# Shaping a minibinder for a hydrogenase expression/formation protein

The target is a hydrogenase expression/formation protein from Aspirillaceae's near namesake, the bacterial family Aquaspirillaceae; the sequence shown may be just one domain of it.

Target sequence: MELPRVTAPLSAALTPLLARLTARGWPLLRLAELDGFSRQHGAIVAFCSDDPTRLPEVADAAVILPELLKDGGFALTPCLLHPADNAALQAQYGVMKYPAFLFLRDGGYLGTLAGLRGWGEYQQDIQAVLARPVSRPPAIGIKVASPTSPGACA

Starting binder, 63 residues: SEEERRRRRFLKNFREPLKYVLRRYRSAKNSSEDTKELEEHLEEFEERFKHYGLEKEFEELLR

Backbone model:
């Protein structure tokens, strides 16, 4: 398989969207960098995206997010996640619908807001997510063959 | 139709954030501050309104 690469290419339609957000100072991270970013910055929000040619609401979310964060006064540090990591993002955090906003605090999972929603809905939903205790991310259904206490089998 | 529902939903969702950006733009102009970032952001809003066929509504909100 695929060897690790320093940077995977972005789709042509997504490149300018993410470039505009990085120009605002929002770093584009690989998923492996997210835990450290969250531990360094406390509460963070990660913009999870995919090709806006297939998913036009990704472009809509990219336009609204900067204003939502400014207007709401939320104590959040934003970042962007590289879509090459979307399969791993689904496996680790259960994100399956784009656009999505993934929220962490100090390395712990707070919640995900998947799908575009209204301005007031975002303000309410972000406030609710930030009030949650950190928790384990949603499992992607799974453990068919993972024993939780294997010593019982003689 | 599905297109009409998407257009209506977009307008409902984006009216307030556009008004917020416009207020910030006008405040910056009145204070003789740099407006380049806000102008670029307004162009991004315009692009999305055009995508949904809402150019007239965009112009009306700019009043």
């Amino acid at each position: 398989m695929e060897l690790p690469r320093v940077t995977a290419p972005l789709s042509a339609a997504l490149t300018p969207l993410l470039a505009r957000l990085t120009a605002r100072g929002w770093p584009l991270l690989r998923l492996a960098e997210l835990d450290g970013f969250s531990r360094q910055h406390g509460a963070i929000v990660a913009f999870c995206s995919d090709d806006p040619t297939r998913l036009p609401e990704v472009a809509d979310a990219a336009v609204i997010l900067p204003e939502l964060l400014k207007d709401g006064g939320f104590a959040l540090t934003p970042c962007l996640l590289h879509p090459a990591d979307n399969a791993a993002l689904q496996a680790q955090y259960g994100v399956m619908k784009y656009p999505a906003f993934l929220f962490l605090r100090d390395g712990g999972y707070l919640g995900t807001l998947a799908g575009l929603r209204g301005w007031g809905e975002y303000q309410q939903d972000i406030q609710a997510v930030l009030a949650r205790p950190v928790s384990r991310p949603p499992a992607i259904g799974i453990k068919v063959a993972s024993p939780t206490s294997p010593g019982a089998c003689a | 139709s599905e297109e009409e529902r998407r257009r209506r939903r977009f307008l409902k969702n984006f009216r307030e954030p556009l008004k917020y950006v416009l207020r910030r733009y006008r405040s910056a102009k009145n204070s003789s501050e740099d407006t380049k970032e806000l102008e670029e952001h307004l162009e991004e809003f315009e692009e999305r309104f055009k995508h949904y066929g809402l150019e007239k509504e965009f112009e009306e909100l700019l009043r």

The site centers on a helical stretch of the target bearing Pro56, Glu57, Ala59, Asp60, Val63, Ile64, Glu67, Lys70 and Asp71. Beside it lie Arg20 and Arg24, the loop from Leu116 to Gly118, and Trp119. The binder meets this surface with two helices.

All structures and binding changes here come from computer prediction, not laboratory measurement. Each step makes one mutation in the incumbent, the best design so far, and is compared with it.

## Step 1: R24V

Q: What happens when Arg24, in the binder's first helix, becomes valine?

A: The variant is predicted to bind more weakly, so the incumbent stays. The binder's Arg24 forms a salt bridge with target Glu67 and lies against target Lys70, despite their shared positive charge. Short, uncharged valine keeps no lasting contact. The bridge and packing apparently outweigh the repulsion.

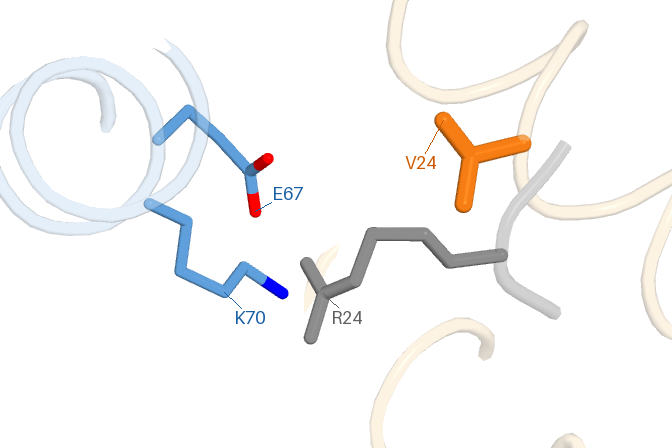
R24V near target Glu67 and Lys70, with the old side chain in gray, the new one in orange and target residues in blue. The close-ups each come from a single predicted structure, whose polar contacts are dashed; the text follows the consensus of the predictions, so the two can differ.

## Step 2: R9Y

Q: How does tyrosine fare in place of Arg9, early in the first helix?

A: Computed binding hardly moves, and the mutation is not kept. Arginine's salt bridge with target Glu57 gives way to a hydrogen bond from tyrosine to the backbone of target Gly118. Elsewhere, binder His41 loses its hydrogen bond to target Glu67. The changes may offset one another, or each may matter little.

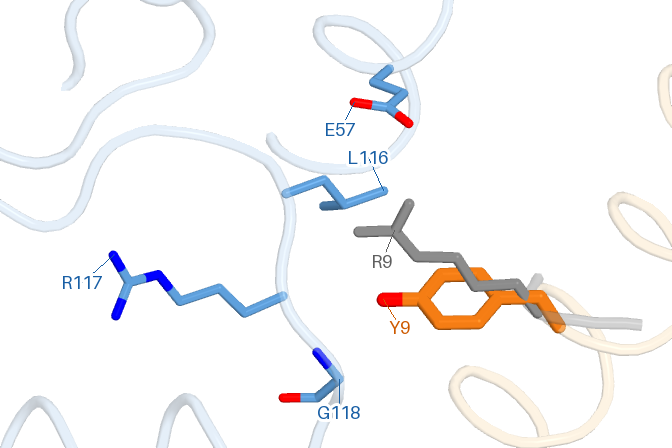
R9Y with target Glu57, Leu116, Arg117 and Gly118.

## Step 3: F14R

Q: What follows from replacing Phe14, in the first helix, with arginine?

A: The design is far less likely to bind, by the model, and is dropped. Phe14 rests against target Asp60 and Ile64. Arginine could in principle pair with the aspartate, but the model cannot place this variant reliably. A flexible, charged side chain is probably a poor substitute for a nonpolar ring beside Ile64.

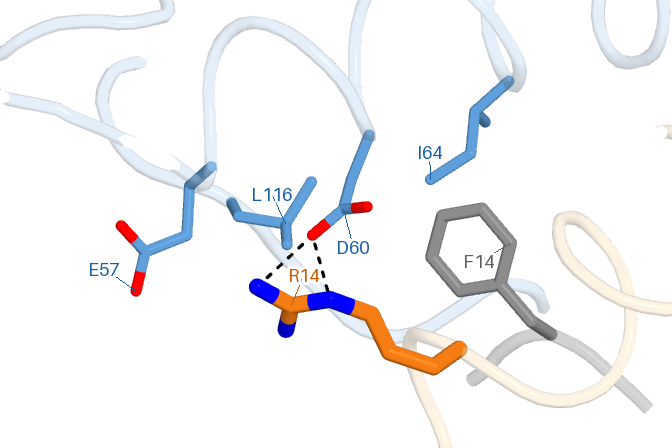
F14R with target Glu57, Asp60, Ile64 and Leu116.

## Step 4: E44L

Q: What does leucine do in place of Glu44, in the second helix?

A: Predicted binding is about the same, and the incumbent stands. Glutamate touches target Arg20 and Val63 and forms a salt bridge with the arginine. Leucine loses the bridge but still touches both residues, which suggests that nonpolar contact serves about as well here.

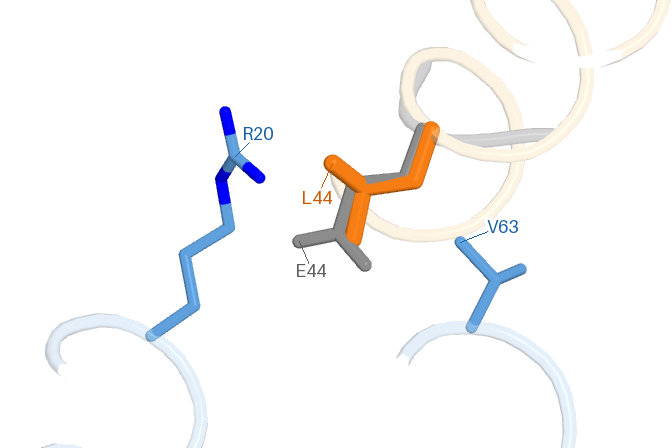
E44L with target Arg20 and Val63.

## Step 5: R48M

Q: How does the design respond when Arg48, in the second helix, becomes methionine?

A: Computed binding goes down sharply, and Arg48 stays. The arginine forms a salt bridge with target Asp60, hydrogen-bonds to the backbone of Pro56 and lies across Ala59 and Val63. Methionine is also long and flexible, but has no charge or hydrogen-bond donor in its side chain. No dependable binding arrangement emerges, plausibly because those polar links help locate the helix.

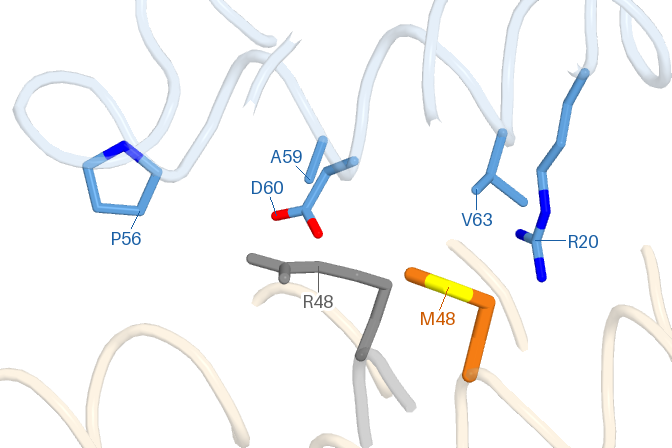
R48M with target Arg20, Pro56, Ala59, Asp60 and Val63.

## Step 6: F14K

Q: What is the effect of lysine at the binder's Phe14?

A: This variant is expected to be a much weaker binder and is set aside. The ring that covers target Asp60 and Ile64 is gone, and the docking becomes uncertain, as with arginine. Both results suggest that a positive charge near Asp60 cannot replace the ring's packing.

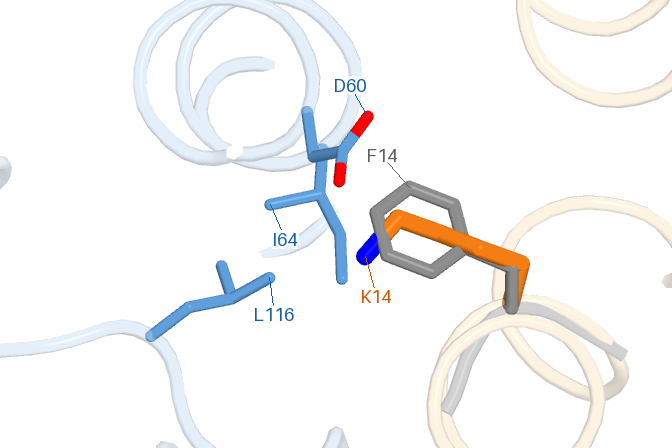
F14K with target Asp60, Ile64 and Leu116, the variant overlaid on the earlier design's pose.

## Step 7: L38S

Q: What comes of changing Leu38, in the second helix, to serine?

A: The variant is predicted to bind more tightly and becomes the incumbent. Neither leucine nor serine makes persistent contact with the target. Binder His41 loses its hydrogen bond to target Glu67, but that also happens in step 2 without any benefit. The contacts do not explain the gain, though a smaller side chain might let the binder's helices settle differently.

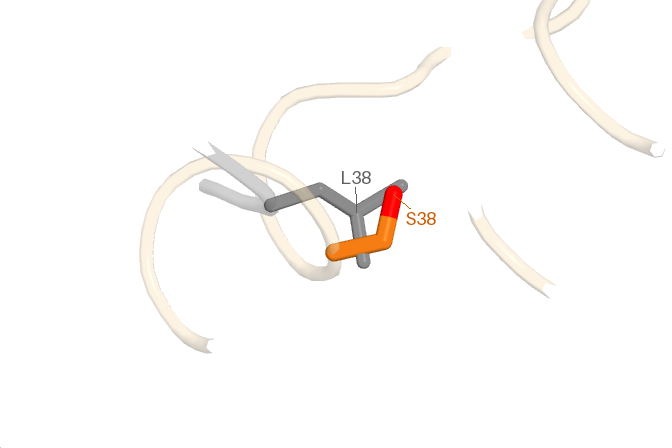
L38S, with no target residue near enough to be drawn.

## Step 8: E47G

Q: With Ser38 in place, what happens if Glu47, in the second helix, becomes glycine?

A: Computed binding goes down, so Glu47 is retained. In the incumbent it forms a salt bridge with target Arg20, which glycine cannot do. Binder Glu37 gains a bridge to target Lys70 and His41 regains its bond to target Glu67, but these do not compensate. The cost could reflect the lost bridge, glycine's tendency to destabilize helices, or both.

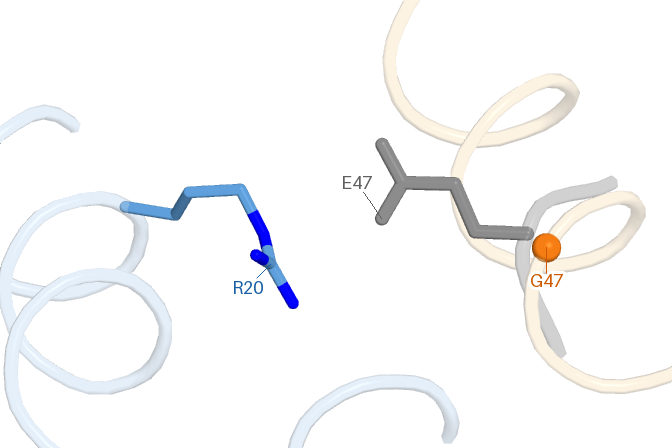
E47G with target Arg20.

## Step 9: Y52F

Q: How does phenylalanine compare with Tyr52, in the second helix?

A: The mutant is predicted to bind far more weakly and is discarded. Tyr52 both hydrogen-bonds to target Asp60 and presses against it. Phenylalanine, lacking only the hydroxyl, merely grazes that residue. So large an effect from so small a change suggests that the hydroxyl's bond to Asp60 is an anchor.

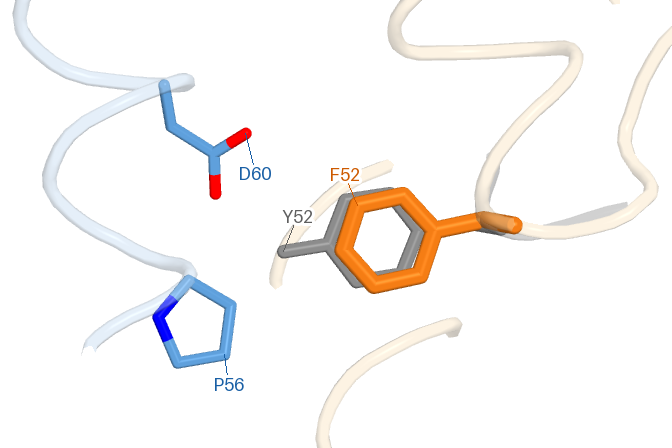
Y52F with target Pro56 and Asp60.

## Step 10: H41A

Q: What results when His41, in the second helix, is changed to alanine?

A: The design is expected to be a stronger binder, and the new incumbent carries both Ser38 and Ala41. Histidine hydrogen-bonds to the backbone of target Val63 and contacts Pro66 and Glu67, whereas alanine only brushes Glu67.

Meanwhile, binder Tyr20 gains packing against target Lys70 and a hydrogen bond to the backbone of Asp71. Binder Glu37 also comes near target Glu67, a pairing of like charges. Removing histidine's bulk may let the first helix seat better, so a residue that makes contacts is not necessarily helping.

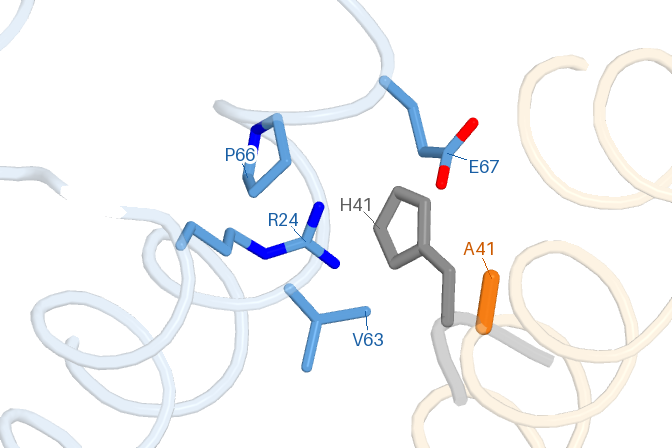
H41A with target Arg24, Val63, Pro66 and Glu67.

## Step 11: F10A

Q: What does alanine do in place of Phe10, in the first helix?

A: By the model, binding is about as likely as before, and the incumbent is unchanged. The ring's contact with target Asp60 disappears, as does the packing of binder Asn13 on target Gly118 and of binder Pro17 on target Ile64. These contacts appear to contribute little in this design.

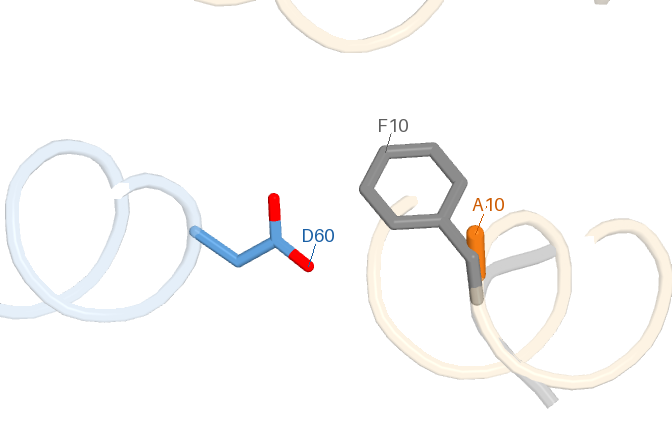
F10A with target Asp60.

## Step 12: P17R

Q: How does arginine perform in place of Pro17, within the first helix?

A: Computed binding falls steeply, and Pro17 remains. Proline nestles against target Ile64 and Trp119. Arginine keeps those contacts and adds salt bridges to target Glu67 and Asp71, while binder Tyr20 gains a hydrogen bond to Asp71.

However, Tyr20 loses its packing on target Glu67 and Lys70, and binder Glu16 leaves target Trp119. The long side chain may crowd its neighbors, or proline may give the helix a shape that suits the site. New salt bridges do not guarantee a better fit.

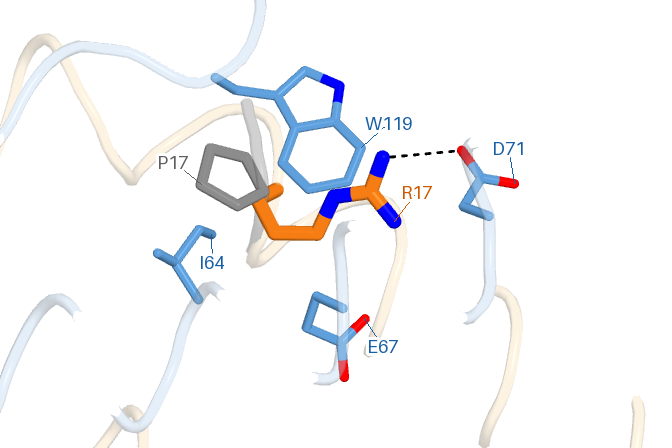
P17R with target Ile64, Glu67, Asp71 and Trp119.

## Step 13: R48Y

Q: What happens with tyrosine at the binder's Arg48?

A: A much weaker binder is predicted, and the mutation is rejected. Of arginine's target partners, tyrosine keeps only Val63, losing Pro56, Ala59 and Asp60. The first helix is affected too: Phe14 picks up target Val63, but Phe10, Asn13 and Pro17 lose packing on target Asp60, Gly118 and Ile64, respectively. The rigid, uncharged ring seems unable to hold the binder as arginine does.

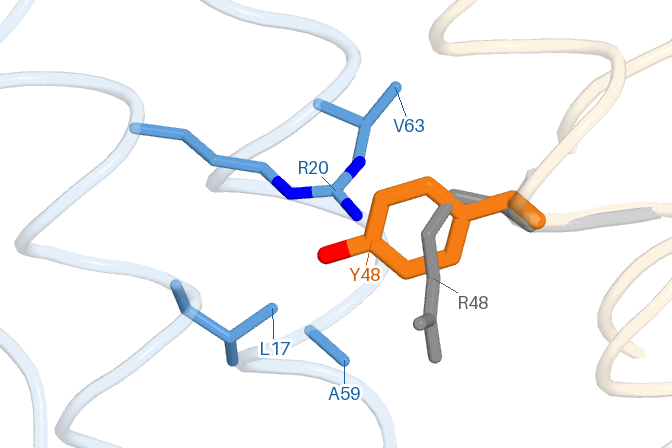
R48Y with target Leu17, Arg20, Ala59 and Val63, the old binder overlaid on the new pose.

## Step 14: N13K

Q: What is the effect of turning Asn13, in the first helix, into lysine?

A: Predicted binding holds roughly level, so Asn13 stays. Asparagine touches target Gly118 and hydrogen-bonds to its backbone. Lysine bonds to the backbone of Leu116 instead and runs along Leu116, Arg117 and Gly118. The loop seems to accept either donor, with no evident reward for the broader contact.

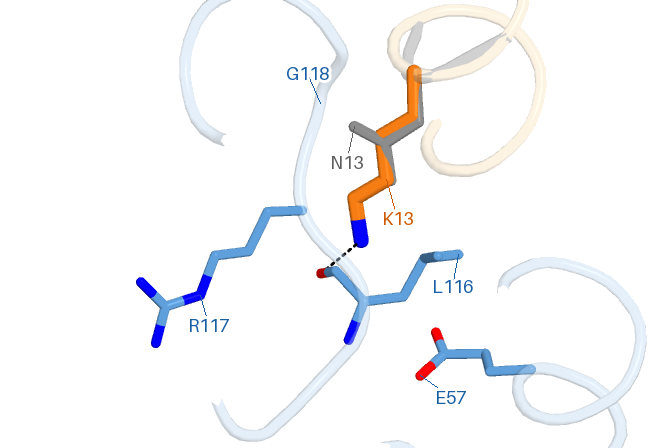
N13K with target Glu57, Leu116, Arg117 and Gly118.

## Step 15: R48K

Q: How does lysine compare with the binder's Arg48?

A: The model makes this variant far less likely to bind, and it is not adopted. Lysine preserves the salt bridge with target Asp60 and the contact with Val63, but loses the Pro56 backbone bond and the packing on Ala59. New contacts from binder Phe14 to target Val63, and from binder Tyr20 and Glu37 to target Lys70, do not make up for it.

Charge alone is apparently insufficient. Arginine's broad guanidinium group can donate hydrogen bonds in several directions, and methionine, tyrosine and lysine all seem unable to reproduce its combination of links.

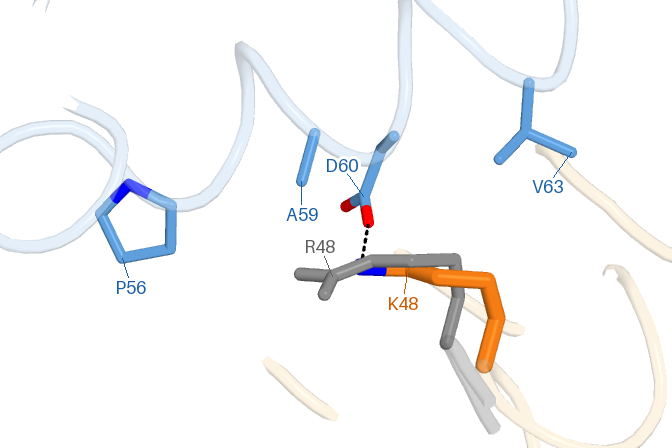
R48K with target Pro56, Ala59, Asp60 and Val63.

## Step 16: E44M

Q: What does methionine do at the binder's Glu44?

A: Computed binding is essentially unchanged, and the incumbent stays. Methionine trades the salt bridge with target Arg20 for packing against it, and still touches Val63. As with leucine, a sizable nonpolar side chain appears to serve as well as the acid.

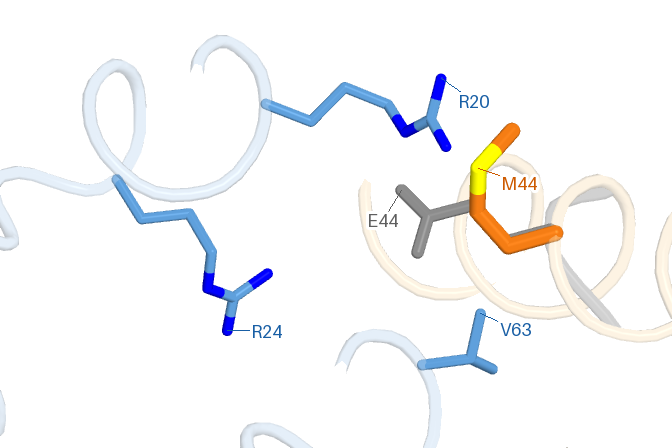
E44M with target Arg20, Arg24 and Val63.

## What this target wants

The best design is the incumbent from step 10, carrying L38S and H41A. It is predicted to bind far more tightly than the starting design, and its interface is modelled with confidence.

Final binder: SEEERRRRRFLKNFREPLKYVLRRYRSAKNSSEDTKESEEALEEFEERFKHYGLEKEFEELLR

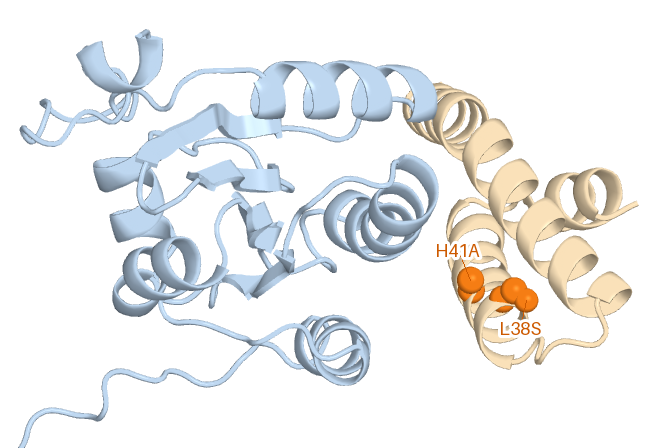
The final complex, with the target in pale blue, the binder in pale orange and the side chains that differ from the start as orange spheres.

The predictions favor an interface built around target Asp60 and the nonpolar Val63 and Ile64. On the binder, they call for arginine at 48 to link Asp60 with the Pro56 backbone, and tyrosine at 52 to hydrogen-bond to Asp60. They also favor a nonpolar ring at 14 against Ile64 and compact proline at 17 beside Trp119. Binder Arg24 and Glu47 appear to add support through salt bridges to target Glu67 and Arg20.

Small side chains are favored at two binder positions: alanine at 41, which may help Tyr20 settle against the target, and serine at 38, for reasons that remain unclear. Positions 9, 10, 13 and 44 tolerate the substitutions tried.

The predictions argue against positive charge at 14, arginine at 17, valine at 24, glycine at 47 and removal of the Tyr52 hydroxyl. They also disfavor every replacement tried for Arg48, even one that keeps its charge.